The starting design was an 80-residue helical minibinder set against a lipocalin-like domain-containing protein from Bradyrhizobium. All structures and binding effects described here were predicted by computation, and none was measured in a laboratory.

Target sequence: MNRRGVFSTSVLMALGVALLPSNVLGQQKSIKEQLVGTWTFVSSTTKLPDGSPAWGTNSKGLLIFTENGYFSSQIVRSDLPKFASNNRTQGTPEENKAVVQGSIATFGTYTVDETKKTYTLKFEGSSFPNRAETEQTRAFTIAADELKIANPLTSVGGSSELVYKRAK

Starting binder: FTLRDVQIAIGQAKNLIMAIEFYNASKAEVKKAKEEAKSGSPEALAKLDWAQEQLEAAEDNVIREAKRLLRKLEQMRRQQ

Backbone model:
Amino acid sequence: MNRRGVFSTSVLMALGVALLPSNVLGQQKSIKEQLVGTWTFVSSTTKLPDGSPAWGTNSKGLLIFTENGYFSSQIVRSDLPKFASNNRTQGTPEENKAVVQGSIATFGTYTVDETKKTYTLKFEGSSFPNRAETEQTRAFTIAADELKIANPLTSVGGSSELVYKRAK
Amino acid sequence: FTLRDVQIAIGQAKNLIMAIEFYNASKAEVKKAKEEAKSGSPEALAKLDWAQEQLEAAEDNVIREAKRLLRKLEQMRRQQ
């Protein structure tokens, strides 16, 4: 019986990537080439200030890295209230608060440091406006179809670990 | 100095503090992972590699946030 809590999936995935044979013809993909594509959100350790999980258990998200150096990222909680007004400019204070706290969108450009196995995001825009026009470096690992990211400074404070799966 | 400028600088200083906290935690994790890696197990060696990558990112982010705060303070000084 395999349980995620018995083994660190990130540790095993990193070892699997490190142990995979390289293509002997020099056709090994760079880390950037491996990163390019679409990733679907799996989980996050991000905590709200009260200690509860910021993204619950069923949030959805996409993280997209393009070959020409752009990224786009969104995570949305599955339990957001529908606006009773059916008009995004006419939410109640509670509806507005839930949506702001339960969603995040960011986009901009990125570069990869192949030696350090990090990427640096240059945020052009964000639904959390204090993030716009800032930069952040994140460590990451890719093993098969799993991407693990260390986020050192989340929009709700503190650090977190994010896990994504490559979109099919 | 405007009040808005001071508020922005305070926010940037808080980001620098958080970057330093993450850096300190990352250093501690590398130290712990090095001790565990003495076993030679593949899992412990992979954990060390992951911790070292996080420390590399943490160092870059501290420097970035410090430079960002410095640029903001210099801008404010030039505007009196």
């Amino acid at each position: 019986m395999n349980r995620r809590g018995v083994f660190s999936t990130s540790v095993l995935m990193a070892l699997g990537v490190a142990l995979l044979p390289s293509n002997v013809l020099g056709q090994q993909k760079s880390i950037k080439e491996q990163l390019v594509g679409t990733w679907t959100f799996v989980s996050s350790t991000t905590k709200l200030p009260d200690g509860s999980p910021a993204w619950g258990t069923n949030s959805k998200g996409l993280l997209i890295f393009t070959e020409n150096g752009y990224f786009s990222s969104q995570i949305v909680r599955s339990d957001l209230p529908k606006f009773a007004s059916n008009n995004r400019t006419q939410g109640t204070p509670e509806e507005n608060k839930a949506v702001v706290q339960g969603s995040i969108a960011t986009f901009g450009t990125y570069t990869v440091d192949e030696t350090k196995k990090t990427y640096t995001l240059k945020f052009e825009g964000s639904s959390f406006p204090n993030r716009a026009e800032t930069e952040q470096t994140r460590a990451f690992t890719i093993a098969a179809d799993e991407l693990k990211i260390a986020n050192p400074l989340t929009s709700v404070g503190g650090s977190s670990e994010l896990v994504y799966k490559r979109a099919k | 100095f405007t009040l808005r400028d001071v508020q922005i600088a305070i926010g940037q200083a808080k980001n620098l503090i958080m970057a330093i906290e993450f850096y300190n935690a990352s250093k501690a994790e590398v130290k712990k992972a090095k001790e565990e890696a003495k076993s030679g197990s593949p899992e412990a060696l992979a954990k060390l590699d992951w911790a070292q990558e996080q420390l590399e990112a943490a160092e870059d982010n501290v420097i970035r946030e410090a430079k960002r705060l410095l640029r903001k303070l210099e801008q404010m000084r030039r505007q009196q």

Binder helix 2 lay across the target's strands. At one end, W50 covered target A139 to T141 and K148 to A150, and hydrogen-bonded to E161. Nearby, binder D49, E53, E56 and D60 faced target K116 and K117. Binder A57 and N61 sat against target T137, while R64 and R68 reached E135 and T134. From helix 1, N15, M18 and F22 rested on the target loop that includes P152 and L153. Each candidate was built from and compared with the reference, the best design so far.

Candidate 1 combined A46L and Q54R on helix 2 and was predicted to diminish binding. Binder A46 had made no lasting contact, while Q54 had lain against target A150. The variant could not be placed reliably, so its new contacts were unknown. A long, charged arginine may have suited that small nonpolar patch poorly.

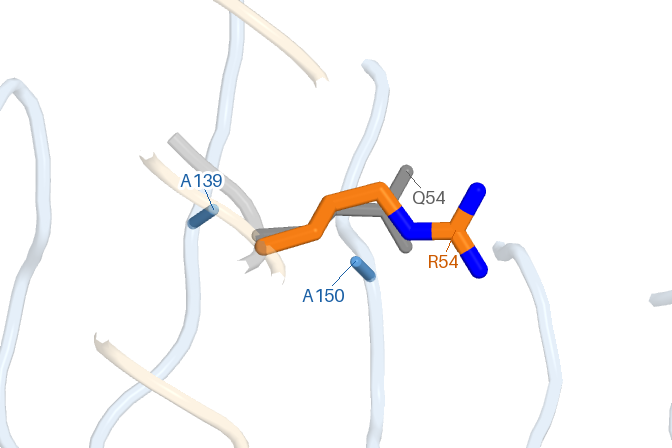
Q54R beside target A139 and A150, with the old side chain gray, the new one orange and target residues blue. Dashes in these pictures mark polar contacts in a single prediction; a bond that most other predictions lack is treated as absent in the text.

Candidate 2, A57Y with N61T, was expected to be a weaker binder. Binder A57 had fitted against target T137 and R138, and N61 had hydrogen-bonded to the T137 backbone. No dependable complex emerged. Tyrosine could have crowded the strand, or the shorter threonine could have missed the hydrogen bond.

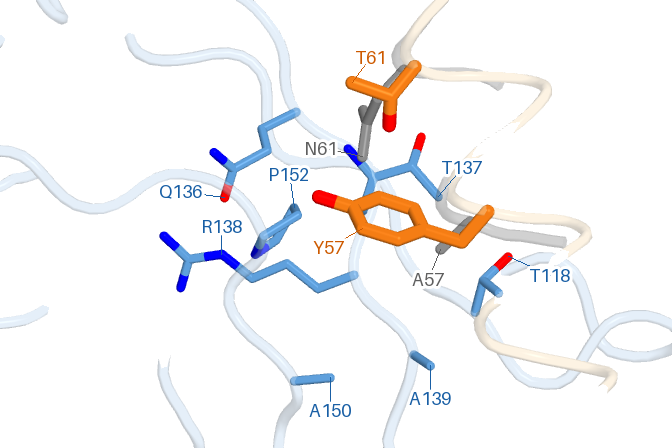
A57Y and N61T overlaid on the reference pose, near target Q136 to A139.

In candidate 3, N61F and R64S were together predicted to be damaging. They removed the side chains that had hydrogen-bonded to target T137 and, in R64's case, formed a salt bridge with E135. Those losses offered a plausible cause, although the variant's placement was uncertain.

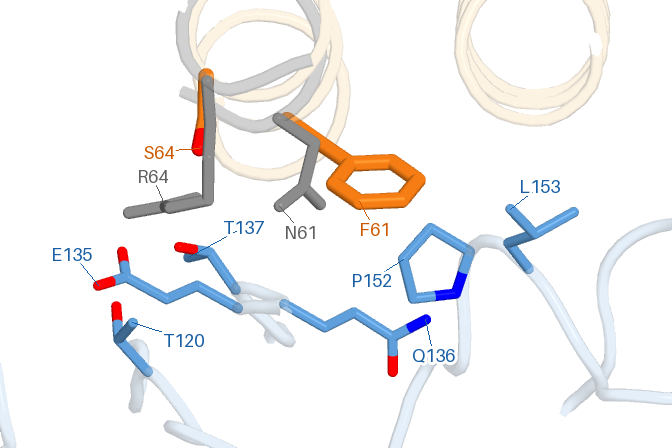
N61F and R64S with target T120, E135, Q136 and T137.

Candidate 4 introduced A46F and K47F, and predicted binding fell. Neither original residue had touched the target consistently, and the phenylalanines had no trustworthy position against it. The contacts did not explain this result.

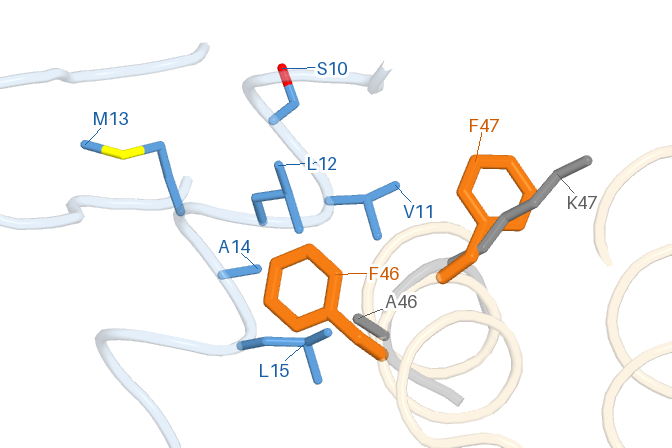
A46F and K47F overlaid on the reference pose, with target S10 to L15.

E43A and E56R made candidate 5 a weaker binder in the prediction. Binder E43 had no regular partner, but E56 had leaned on target K116. Arginine might have repelled that lysine, though there was no convincing arrangement in which to check this.

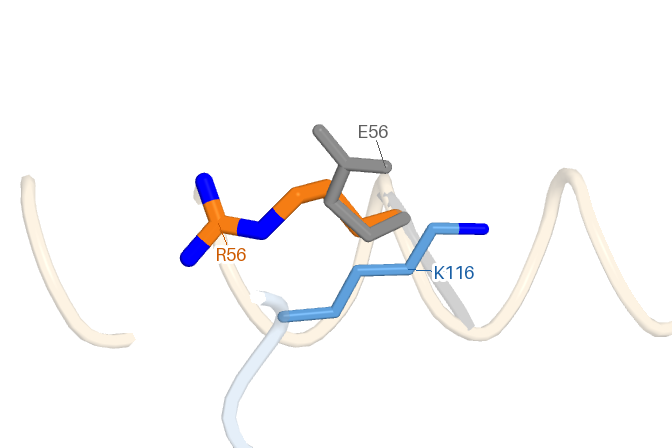
E56R next to target K116.

Candidate 6 carried D60N and E65P, a pair predicted to diminish binding. Binder D60 had formed a salt bridge with target K116 and touched T137, while E65 had only grazed E135. The new contacts were unresolved. Proline disrupts helical hydrogen bonding and may have distorted helix 2, but its effect could not be separated from the change at 60. The starting design remained the reference.

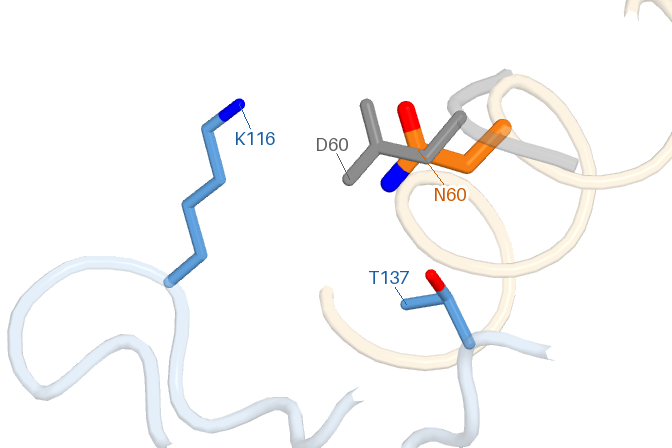
D60N with target K116 and T137.

Candidate 7 carried Q54V and R64F, a pair predicted to boost binding greatly. Valine kept the contact with target A150. Phenylalanine gave up the salt bridge to target E135 and the hydrogen bond to T137, and lay against T134 and E135. Binder A57 also gained target A139. Nonpolar side chains may have matched the methyl and methylene groups of these strands better, though neither change was tested alone. Both entered the reference.

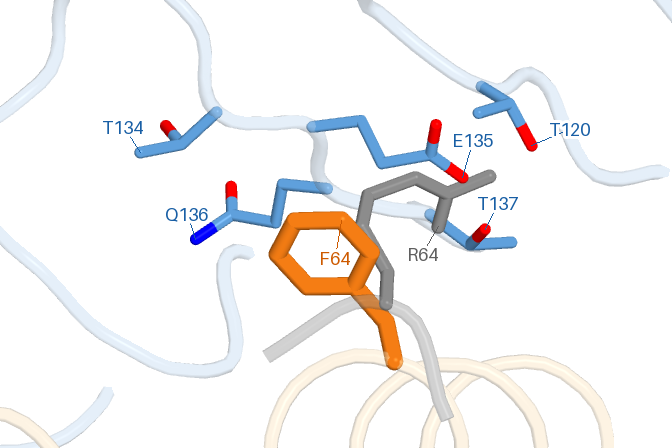
R64F among target T120 and T134 to T137.

Candidate 8 made the single change E53S, which was predicted to be advantageous. Glutamate had formed a salt bridge with target K117, whereas serine hydrogen-bonded to the K116 backbone. Binder A57 lost its contact with A139. A short polar side chain apparently fitted this spot better than a long charged one, and S53 was carried forward.

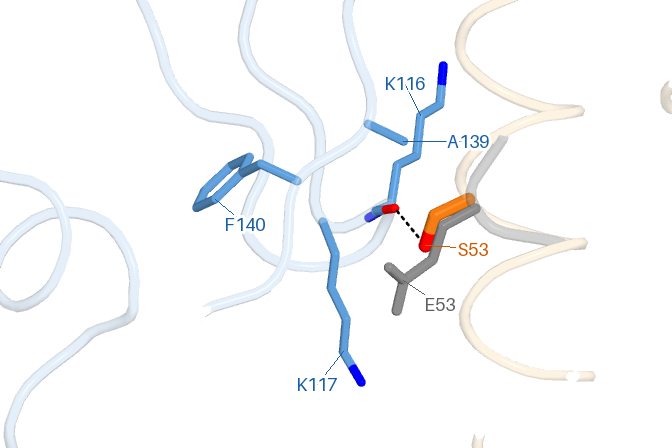
E53S beside target K116 and K117.

With V54W and A57W, candidate 9 was expected to be a much weaker binder. In the reference, V54 now touched target A139, and A57 met T137 and R138. The variant found no reliable docking position. Two tryptophans were probably too bulky where the helix ran close to the strands.

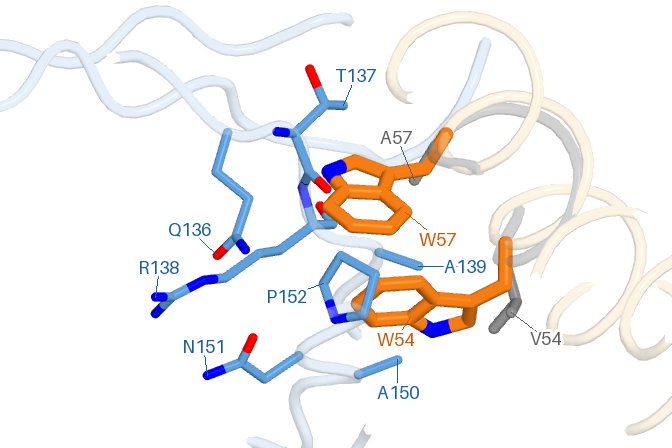
V54W and A57W overlaid on the reference pose, near target T137 to A139 and A150.

With F22Y and R68N, candidate 10 was expected to be a much stronger binder. Both positions kept their target partners, P152 and S159 for Y22 and T134 for N68. The differences appeared elsewhere. Binder D60 traded its K116 salt bridge for a hydrogen bond to T137, and F64 left T134 while gaining T120 and Q136. This suggested a better seating of helix 2, which could not be assigned to either change alone. The candidate became the reference.

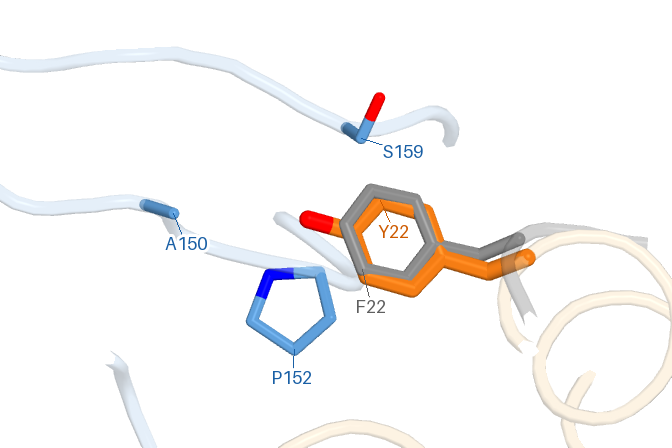
F22Y with target A150, P152 and S159.

In candidate 11, M18I and E56D were predicted to be tolerated, leaving binding about the same. Isoleucine touched target L153 as methionine had. Aspartate stayed against target K116 but lost the salt bridge that E56 made in the reference, hinting that this bridge was dispensable. Neither change was kept.

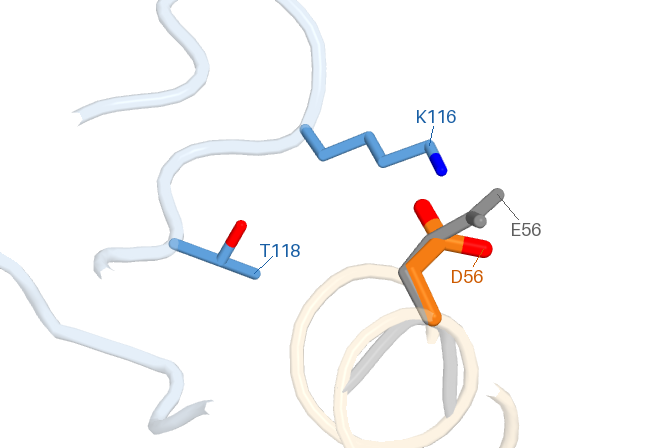
E56D near target K116 and T118.

Candidate 12 paired N15L with S53W and was predicted to be severely damaging. Leucine preserved the contact with target L153. Tryptophan exchanged the hydrogen bond to the K116 backbone for contact with target K117 and T141. Binder D49 lost its K117 salt bridge, while M18 gained target G157. Bulk at 53 seemed the likelier cause, since polar contacts disappeared around it.

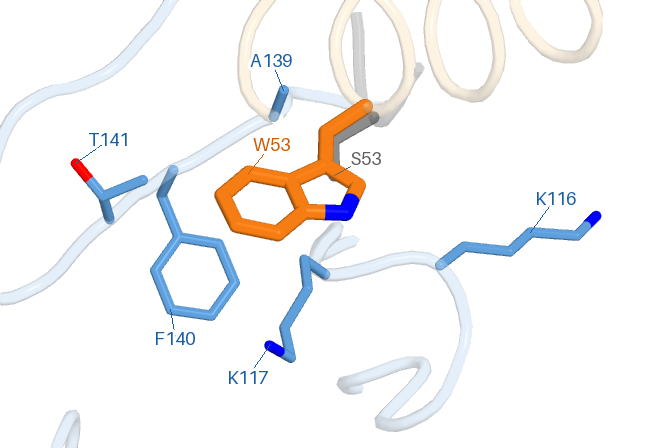
S53W among target K116, K117 and T141.

W50F alone, in candidate 13, left predicted binding essentially unchanged. The smaller ring retained target A139 to T141 but no longer reached K148 to A150, and binder D49 added contact with K117. Covering the first of those strands may have been enough. The reference kept W50.

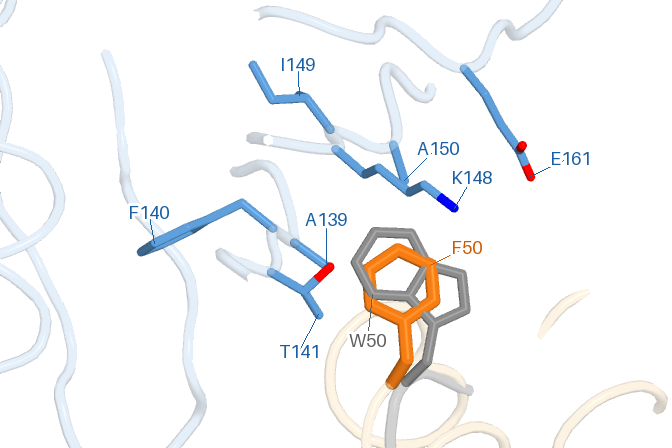
W50F with target A139 to T141, K148 to A150 and E161.

Candidate 14, N15D, was expected to bind about as well as the reference. Aspartate rested on target L153 just as the similarly shaped asparagine had, so the added charge seemed to matter little. The change was not adopted.

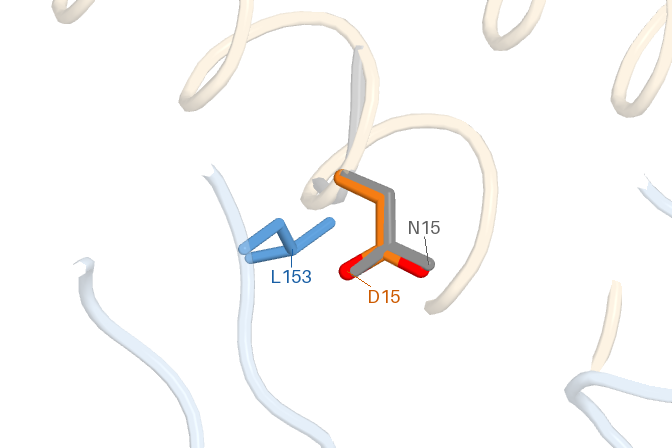
N15D next to target L153.

Candidate 15 joined S53E with R71H and was predicted to diminish binding. Glutamate lost the hydrogen bond to the target K116 backbone and lay against K117, while histidine dropped R71's glancing contact with E133. Binder D60 regained its K116 salt bridge, evidently without making up the difference. The result agreed with the earlier preference for serine at 53, although R71H may have contributed.

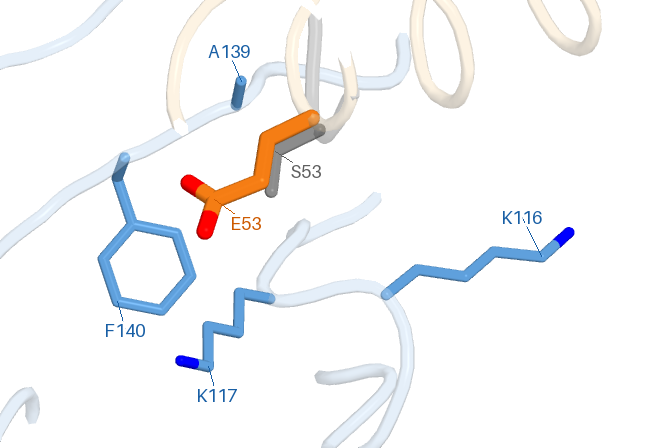
S53E beside target K116 and K117.

The best design overall was candidate 10, which carried F22Y, E53S, Q54V, R64F and R68N. It had a confidently modelled interface and was predicted to bind far more strongly than the start.

Final binder: FTLRDVQIAIGQAKNLIMAIEYYNASKAEVKKAKEEAKSGSPEALAKLDWAQSVLEAAEDNVIFEAKNLLRKLEQMRRQQ

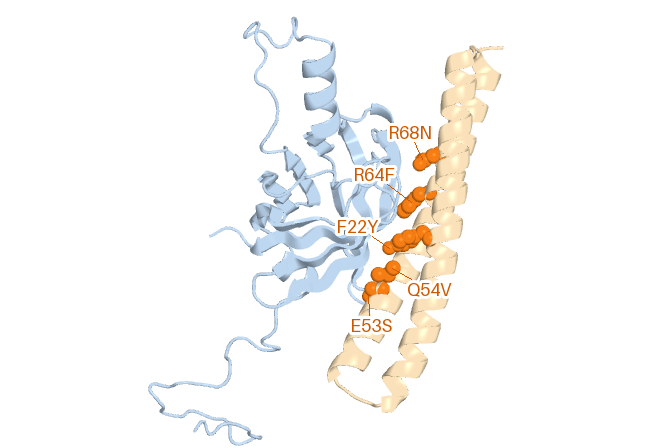
The whole final complex, with the target pale blue, the binder pale orange and side chains that differ from the start as orange spheres.

Taken together, the predictions favored a helix lying close along the target's strands, with an aromatic side chain toward each end: tryptophan or phenylalanine at binder position 50, over target A139 to T141, and phenylalanine at 64, over T120, E135 and Q136. Between them, they favored compact residues: serine at 53 for the target K116 backbone, valine at 54 and alanine at 57. The best design also kept D60 and N61 hydrogen-bonded to target T137, acidic residues at 49 and 56 facing the lysines, Y22 on P152 and S159, and N68 on T134. Only serine's benefit was isolated, as the other gains came in pairs. Conservative changes at binder 15 and 18, beside target L153, were tolerated. On the evidence of paired changes, the predictions disfavored large aromatics at 53, 54 and 57, arginine at 54 or 56, replacement of N61, and proline within helix 2.